# Designing a minibinder for a Sauria oxidoreductase

The target is the NADP-dependent oxidoreductase domain-containing protein from Sauria, possibly just one domain of it.

Target sequence: QFTPINFCLGTSHQGGYSHDAVVYALQKCGIRHIDTAKRYGCESLLQKAIKESDVKREDLWITTKLWHSDYGYENTKQACLESCKRLGVQYLDLYLVHWPDAQVPGKSNREVRAETWRAMEDLYEKGICRSIGVSNFLINHLEQLKEDCKITPHVNQVSVYAVHLRHLF

Starting binder: ELNKDSEEKLKILKEIAKEYPKAFKEVLKLVDKYVDDDDDDYMVDVGLLPFDDKLYIMSEFEYGGTYLIDVDELN

A model of the two together, with the target as the first chain:
């Protein structure tokens, strides 16, 4: 017997943010899973909606994502803390490296990924992030990271078109 | 038509489907529920999430929310 566990609210950069819709989802629809990203620009707005909803932090799962403009060891640590400040939380349930590549002068993408991941590992060890993962990493990115990491990413979340899922499965 | 990046992402998902076929079938049912047959641009995010000593398939539907499917309950 199977039961899907949670309905989760995703916030997309596409449709503009609706405070009332988020509060309604939290208060009336029982949504407890929030999936956002720094790039979406909604983290501070989500803080206000969560506060208005009166849902407790411990009852929420909050995922956000690091944008490639903030990759690198020190930048990643600071960006995570700034996301926590914008969301109004002391910790994240899941923090994701949003994309595998960034343009950093003088460094390869592998070097940038490894430095970024080292910061993610530190955030995990300090308890600031309960889970750490990557997004849209391909097989070669994962193989390289496995050689460079101390902690294997807990998640690789990949975006695919639904039409392709139907054709291949 | 698939580009190279999409093929590799789908290869990752094929491995999940091989390991957890019953749980992955639930993702396909959710696709049928939320995604019209003619919506070629609908994106779904899928990954494995270990949490609280359990393993879930995490699937996010752009307008339908996120589902955690307990792989152990179905296998």
């Amino acid at each position: 017997q199977f039961t899907p566990i949670n309905f989760c609210l995703g916030t997309s950069h596409q449709g503009g943010y609706s405070h009332d819709a988020v509060v309604y989802a939290l208060q009336k629809c029982g949504i407890r899973h929030i999936d956002t990203a720094k790039r979406y620009g909604c983290e501070s707005l989500l803080q206000k909606a969560i506060k208005e909803s009166d849902v407790k932090r411990e009852d929420l799962w909050i995922t956000t994502k690091l944008w490639h403009s903030d990759y690198g060891y020190e930048n990643t640590k600071q960006a995570c803390l700034e996301s926590c400040k914008r969301l109004g939380v002391q910790y994240l349930d899941l923090y994701l490296v949003h994309w595998p590549d960034a343009q950093v002068p003088g460094k390869s993408n592998r070097e940038v990924r490894a430095e970024t991941w080292r910061a993610m590992e530190d955030l995990y060890e300090k308890g600031i992030c309960r889970s750490i993962g990557v997004s849209n990493f391909l097989i070669n990115h994962l193989e390289q990271l496995k050689e460079d990491c101390k902690i294997t990413p807990h998640v690789n979340q990949v975006s695919v078109y639904a039409v392709h899922l139907r054709h291949l499965f | 038509e698939l580009n190279k990046d999409s093929e590799e992402k789908l290869k990752i998902l094929k491995e999940i489907a091989k390991e957890y076929p019953k749980a992955f079938k639930e993702v396909l049912k959710l696709v049928d529920k939320y995604v019209d047959d003619d919506d070629d641009d609908y994106m779904v995010d899928v990954g494995l999430l270990p949490f609280d000593d359990k393993l879930y398939i995490m699937s996010e539907f752009e307008y339908g929310g996120t589902y955690l499917i307990d792989v152990d309950e179905l296998n």

Every structure and binding effect here is predicted by computation, and none is measured.

## Design 1

Q: What does L13K do in the binder's first helix?

A: Predicted affinity falls sharply, and the starting binder remains the incumbent. L13 rests against target V158, V160 and F169, whereas the lysine version finds no reliable binding position. Burying a charge in this nonpolar patch is probably too costly.

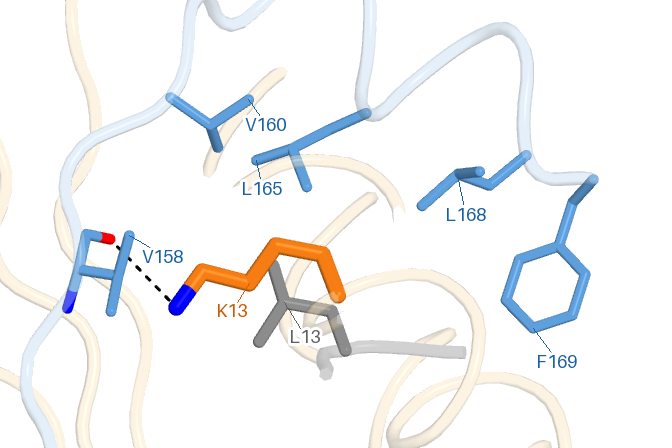
L13K near target V158, V160 and F169, with the old side chain gray, the new one orange and target residues blue. Dashes in these pictures mark polar contacts in a single prediction; a bond that most other predictions lack is treated as absent in the text.

## Design 2

Q: How does L68F, in the third strand, fare?

A: Computed binding goes up, making this the incumbent. Leucine touches target H33, and phenylalanine also reaches W61. The larger ring plausibly suits these aromatic neighbors, though contacts shift elsewhere too.

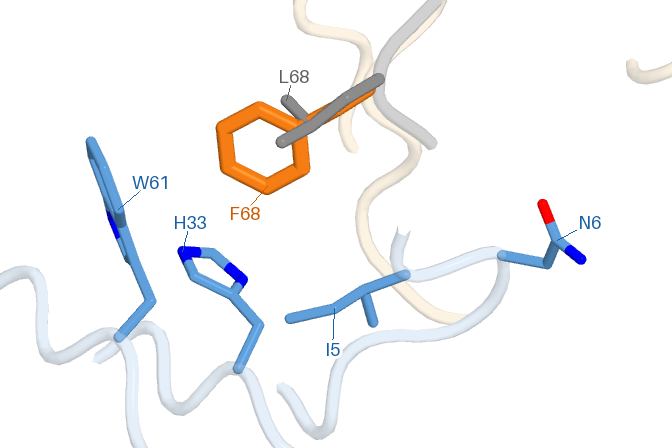
L68F beside target H33 and W61.

## Design 3

Q: What follows from K9F+I12M+E60T, spanning the first helix and second strand?

A: The combination is computed to be favorable and is carried forward. F9 keeps lysine's contacts with target N136, L138 and V158 but loses its hydrogen bond to N136. M12 extends from target I139 to L138. E60 places a negative charge near target D35, while neutral T60 hydrogen-bonds to it. Relieved repulsion and fuller packing could both help, but this design cannot separate them.

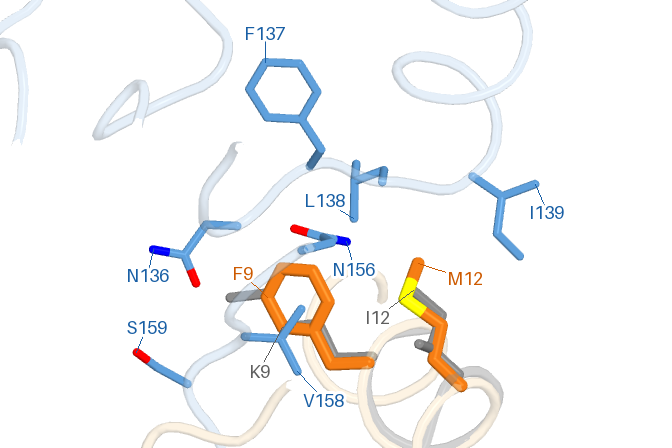
K9F and I12M near target N136, L138, I139 and V158.

## Design 4

Q: What about L49F in the first strand?

A: Predicted affinity holds level, so the incumbent stays. Phenylalanine keeps leucine's contacts with target W61, H154 and V155 and adds L94 and S131. The ring fits, but leucine seems to cover enough already.

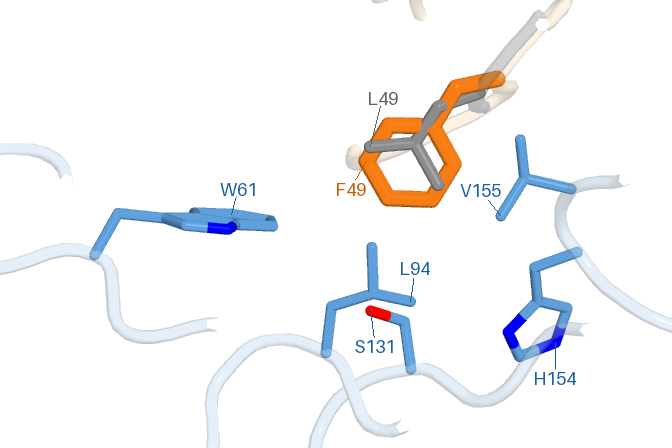
L49F among target W61, L94, S131, H154 and V155.

## Design 5

Q: How does the same strand respond to D45G?

A: Computed binding goes down steeply, and the substitution is dropped. D45 lies against target Q157 and hydrogen-bonds to S159; glycine only grazes V155 through Q157. Besides losing that bond, flexible glycine may loosen a strand whose neighboring residues, V44 and V46, pair with the target's backbone.

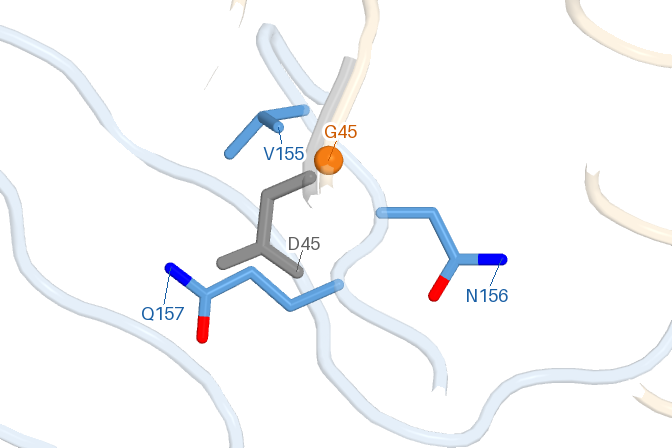
D45G near target V155, N156 and Q157, with the old binder overlaid on the new pose.

## Design 6

Q: Back in the first helix, what does F9Y do?

A: Predicted affinity is about the same, and F9 stays. Tyrosine retains the contacts with target N136, L138 and V158 and adds a hydrogen bond to the N136 backbone. That bond may merely repay the cost of taking the hydroxyl out of water.

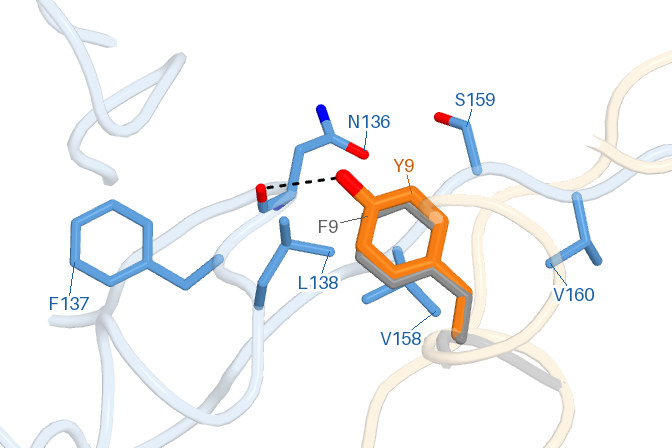
F9Y beside target N136, L138 and V158.

## Design 7

Q: And F9Q at the same position?

A: This substitution is computed to be strongly unfavorable and is discarded. Glutamine still meets target L138 and V158 but loses N136. It may offer too little reach and nonpolar surface to span the site.

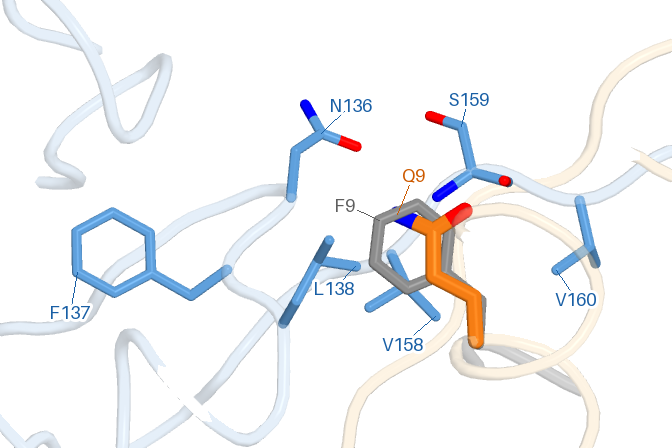
F9Q near target N136, L138 and V158.

## Design 8

Q: What happens with L49M in the first strand?

A: Computed binding hardly moves, leaving L49 in place. Methionine adds target L94 to leucine's W61, H154 and V155. As with phenylalanine, the patch appears to accept another hydrophobic shape without rewarding it.

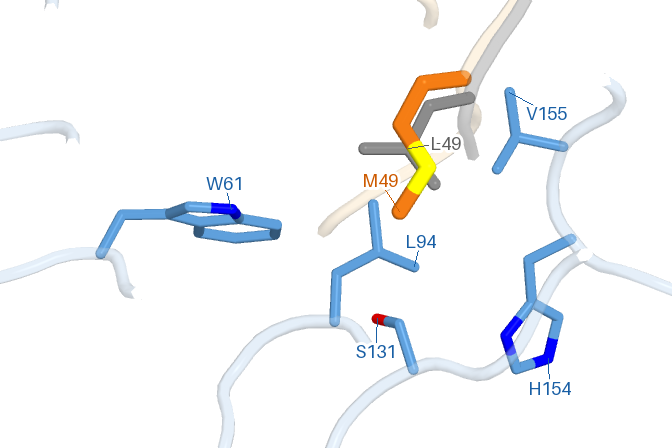
L49M among target W61, L94, H154 and V155.

## Design 9

Q: What does F9K, restoring the original residue, do?

A: Predicted affinity is essentially unchanged, and the incumbent keeps F9. Lysine touches target N136, L138 and V158, as phenylalanine does, and regains its hydrogen bond to N136. Its long carbon chain may stand in for the ring where glutamine's cannot. The gain in design 3 therefore probably comes from I12M, E60T or both.

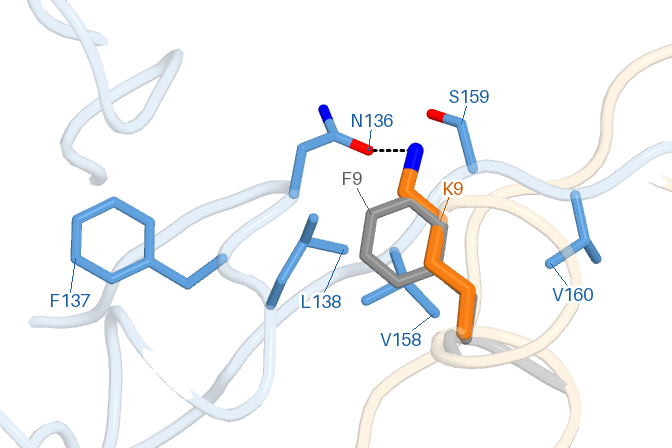
F9K beside target N136, L138 and V158.

## Design 10

Q: How does F24D affect the second helix?

A: Computed binding goes far down, so F24 is retained. Its ring nestles against target L165, L168 and F169, and with aspartate the complex has no dependable predicted arrangement. A short, charged side chain presumably cannot replace that hydrophobic cover.

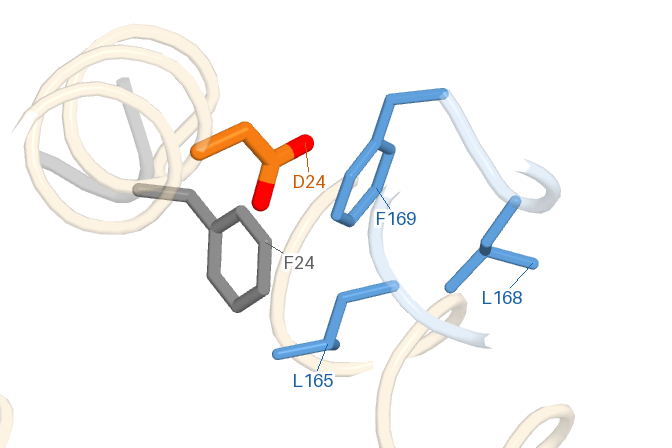
F24D near target L165, L168 and F169.

## Design 11

Q: What comes of F24L+D52L+D70F, in the second helix, a loop and the third strand?

A: Predicted affinity falls a long way, and the incumbent stands. L24 keeps target L165 and F169 but loses L168. D52 only brushes target R130, and L52 makes no lasting contact. F70, unlike D70, engages the target, touching N6 and F7 and forming a backbone hydrogen bond with N6. The binder also shifts, taking its D5 and E8 off target L138. No single substitution can be blamed.

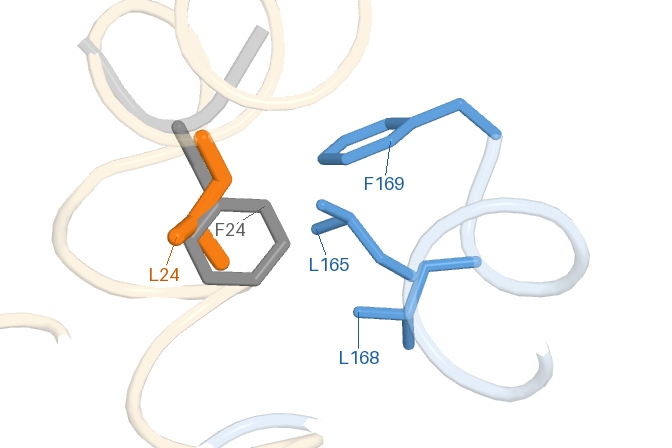
F24L near target L165, L168 and F169, with the old binder overlaid on the new pose.

## Design 12

Q: What is the effect of F51V in the first strand?

A: It is computed to be about neutral and is not adopted. Phenylalanine contacts target W61 and R130, while valine keeps only W61. Binder L49 picks up target L94, so either that compensates or the R130 contact matters little.

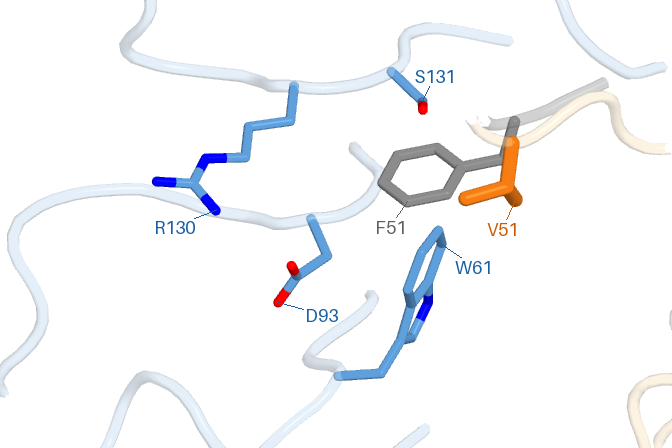
F51V near target W61 and R130.

## Design 13

Q: What about D36P, in the loop after the second helix?

A: Predicted affinity rises, and this design becomes the incumbent. In the previous one, D36 scarcely reaches target R166, whereas P36 accepts a hydrogen bond from it through the backbone. Proline may stiffen the loop in a suitable shape. Binder L10, L13 and K14 also gain contact with target F169, while F24 loses L165 and L168, so the cause need not be local.

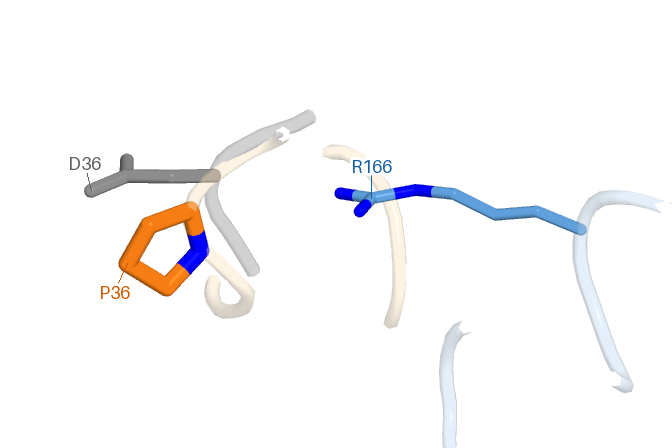
D36P beside target R166.

## Design 14

Q: How does L49F+P50N+Y67S, in the first and third strands, compare?

A: Computed binding stays level, and nothing is carried forward. F49 adds target S131 and H154 to leucine's W61 and V155. N50 replaces proline's packing against target H154 with a backbone hydrogen bond. S67 only skims target P4, on which tyrosine rests. These changes may offset one another, or each may be small.

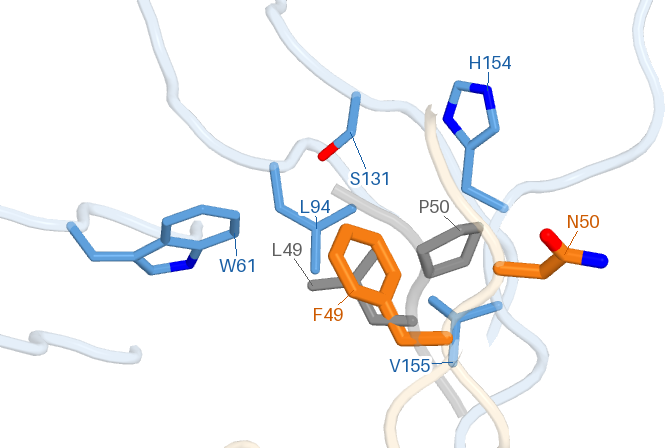
L49F and P50N near target W61, S131, H154 and V155.

## Design 15

Q: What does S6E do early in the first helix?

A: Predicted affinity shows no real change, so S6 remains. Serine has no consistent target contact. Glutamate reaches target V160, Y161 and H164, hydrogen-bonding to H164 and the Y161 backbone. Stripping water from its charge may cancel the benefit.

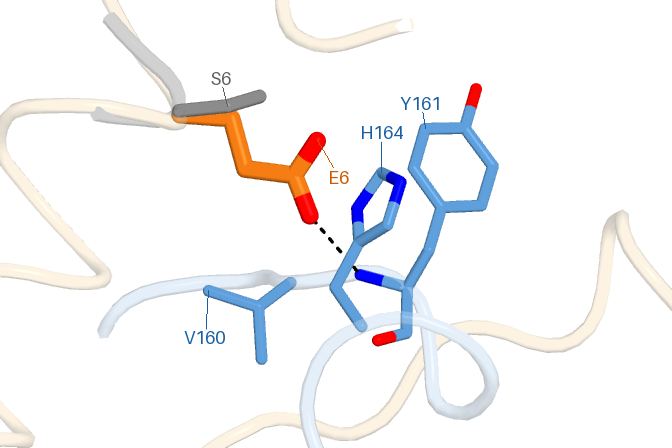
S6E beside target V160, Y161 and H164.

## Design 16

Q: How does the first strand take M43K?

A: The substitution is computed to be roughly neutral, and the incumbent is unchanged. Methionine lies across target S159, V160 and Y161, but lysine touches only Y161. The lost side-chain packing seems dispensable.

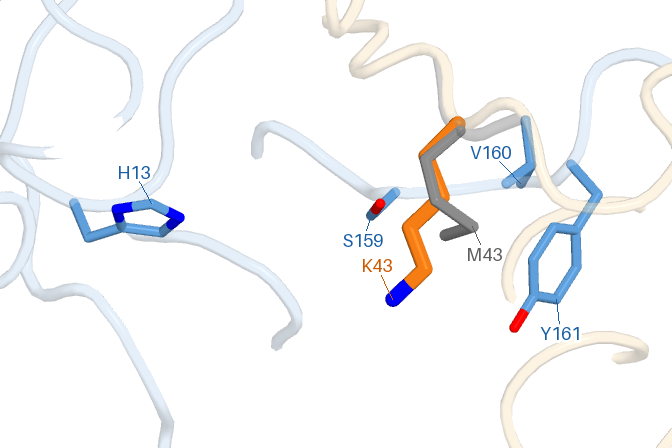
M43K near target S159, V160 and Y161.

## Design 17

Q: What results from K25L in the second helix?

A: Computed binding goes down, and K25 is kept. Lysine has no persistent partner on the target, while leucine reaches target F169. However, binder L10, L13 and K14 all lose F169, suggesting that the new contact displaces more useful ones.

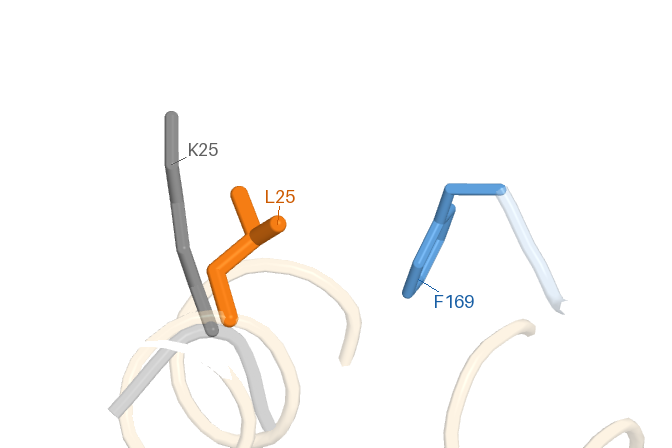
K25L beside target F169.

## Design 18

Q: What does P50N do alone in the first strand?

A: Predicted affinity is much as before, and the incumbent stays. Proline leans on target H154; asparagine, whose backbone can donate a hydrogen bond, forms one with H154. Meanwhile binder P36 loses its bond to target R166, and binder L10 and L13 lose F169, which may offset any gain.

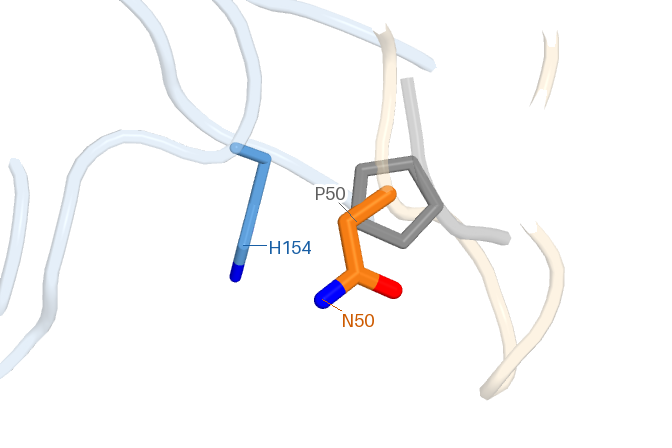
P50N beside target H154.

## What this target wants

The best design is design 13, which carries K9F+I12M+D36P+E60T+L68F. Its predicted binding is far better than the starting binder's, and its interface is modelled with confidence.

Final binder: ELNKDSEEFLKMLKEIAKEYPKAFKEVLKLVDKYVPDDDDDYMVDVGLLPFDDKLYIMSTFEYGGTYFIDVDELN

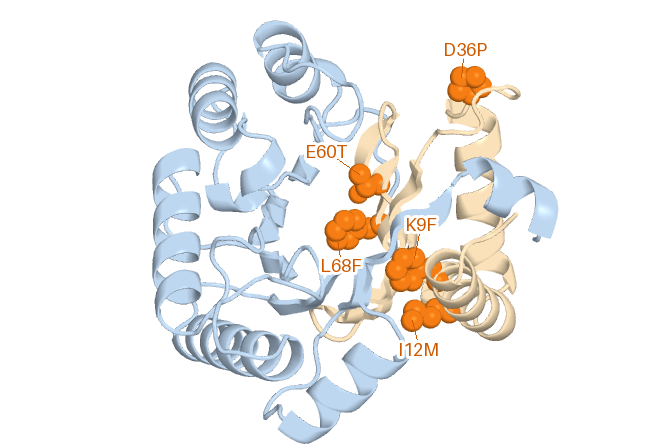
The final complex, with the target pale blue, the binder pale orange and side chains that differ from the start as orange spheres.

The predictions favor hydrophobic side chains at binder positions 13 and 24, facing the target patch around V160, L165 and F169. Position 9 works with phenylalanine, tyrosine or lysine, all of which span target N136, L138 and V158. Along the first strand, they favor D45 bonded to target S159, between the backbone pairings of V44 and V46.

Near target W61, phenylalanine is preferred to leucine at binder position 68, while position 49 accepts leucine, methionine or phenylalanine. Proline is favored at 36, where binder D32 and D37 form salt bridges with target R166. Methionine at 12 and neutral threonine at 60, opposite target D35, are supported only in combination.

The predictions argue against lysine at 13, aspartate at 24, glycine at 45, glutamine at 9 and leucine at 25. Extra hydrogen bonds from positions 6, 9 and 50 bring no computed gain, so a new contact is best judged alongside what it may cost elsewhere.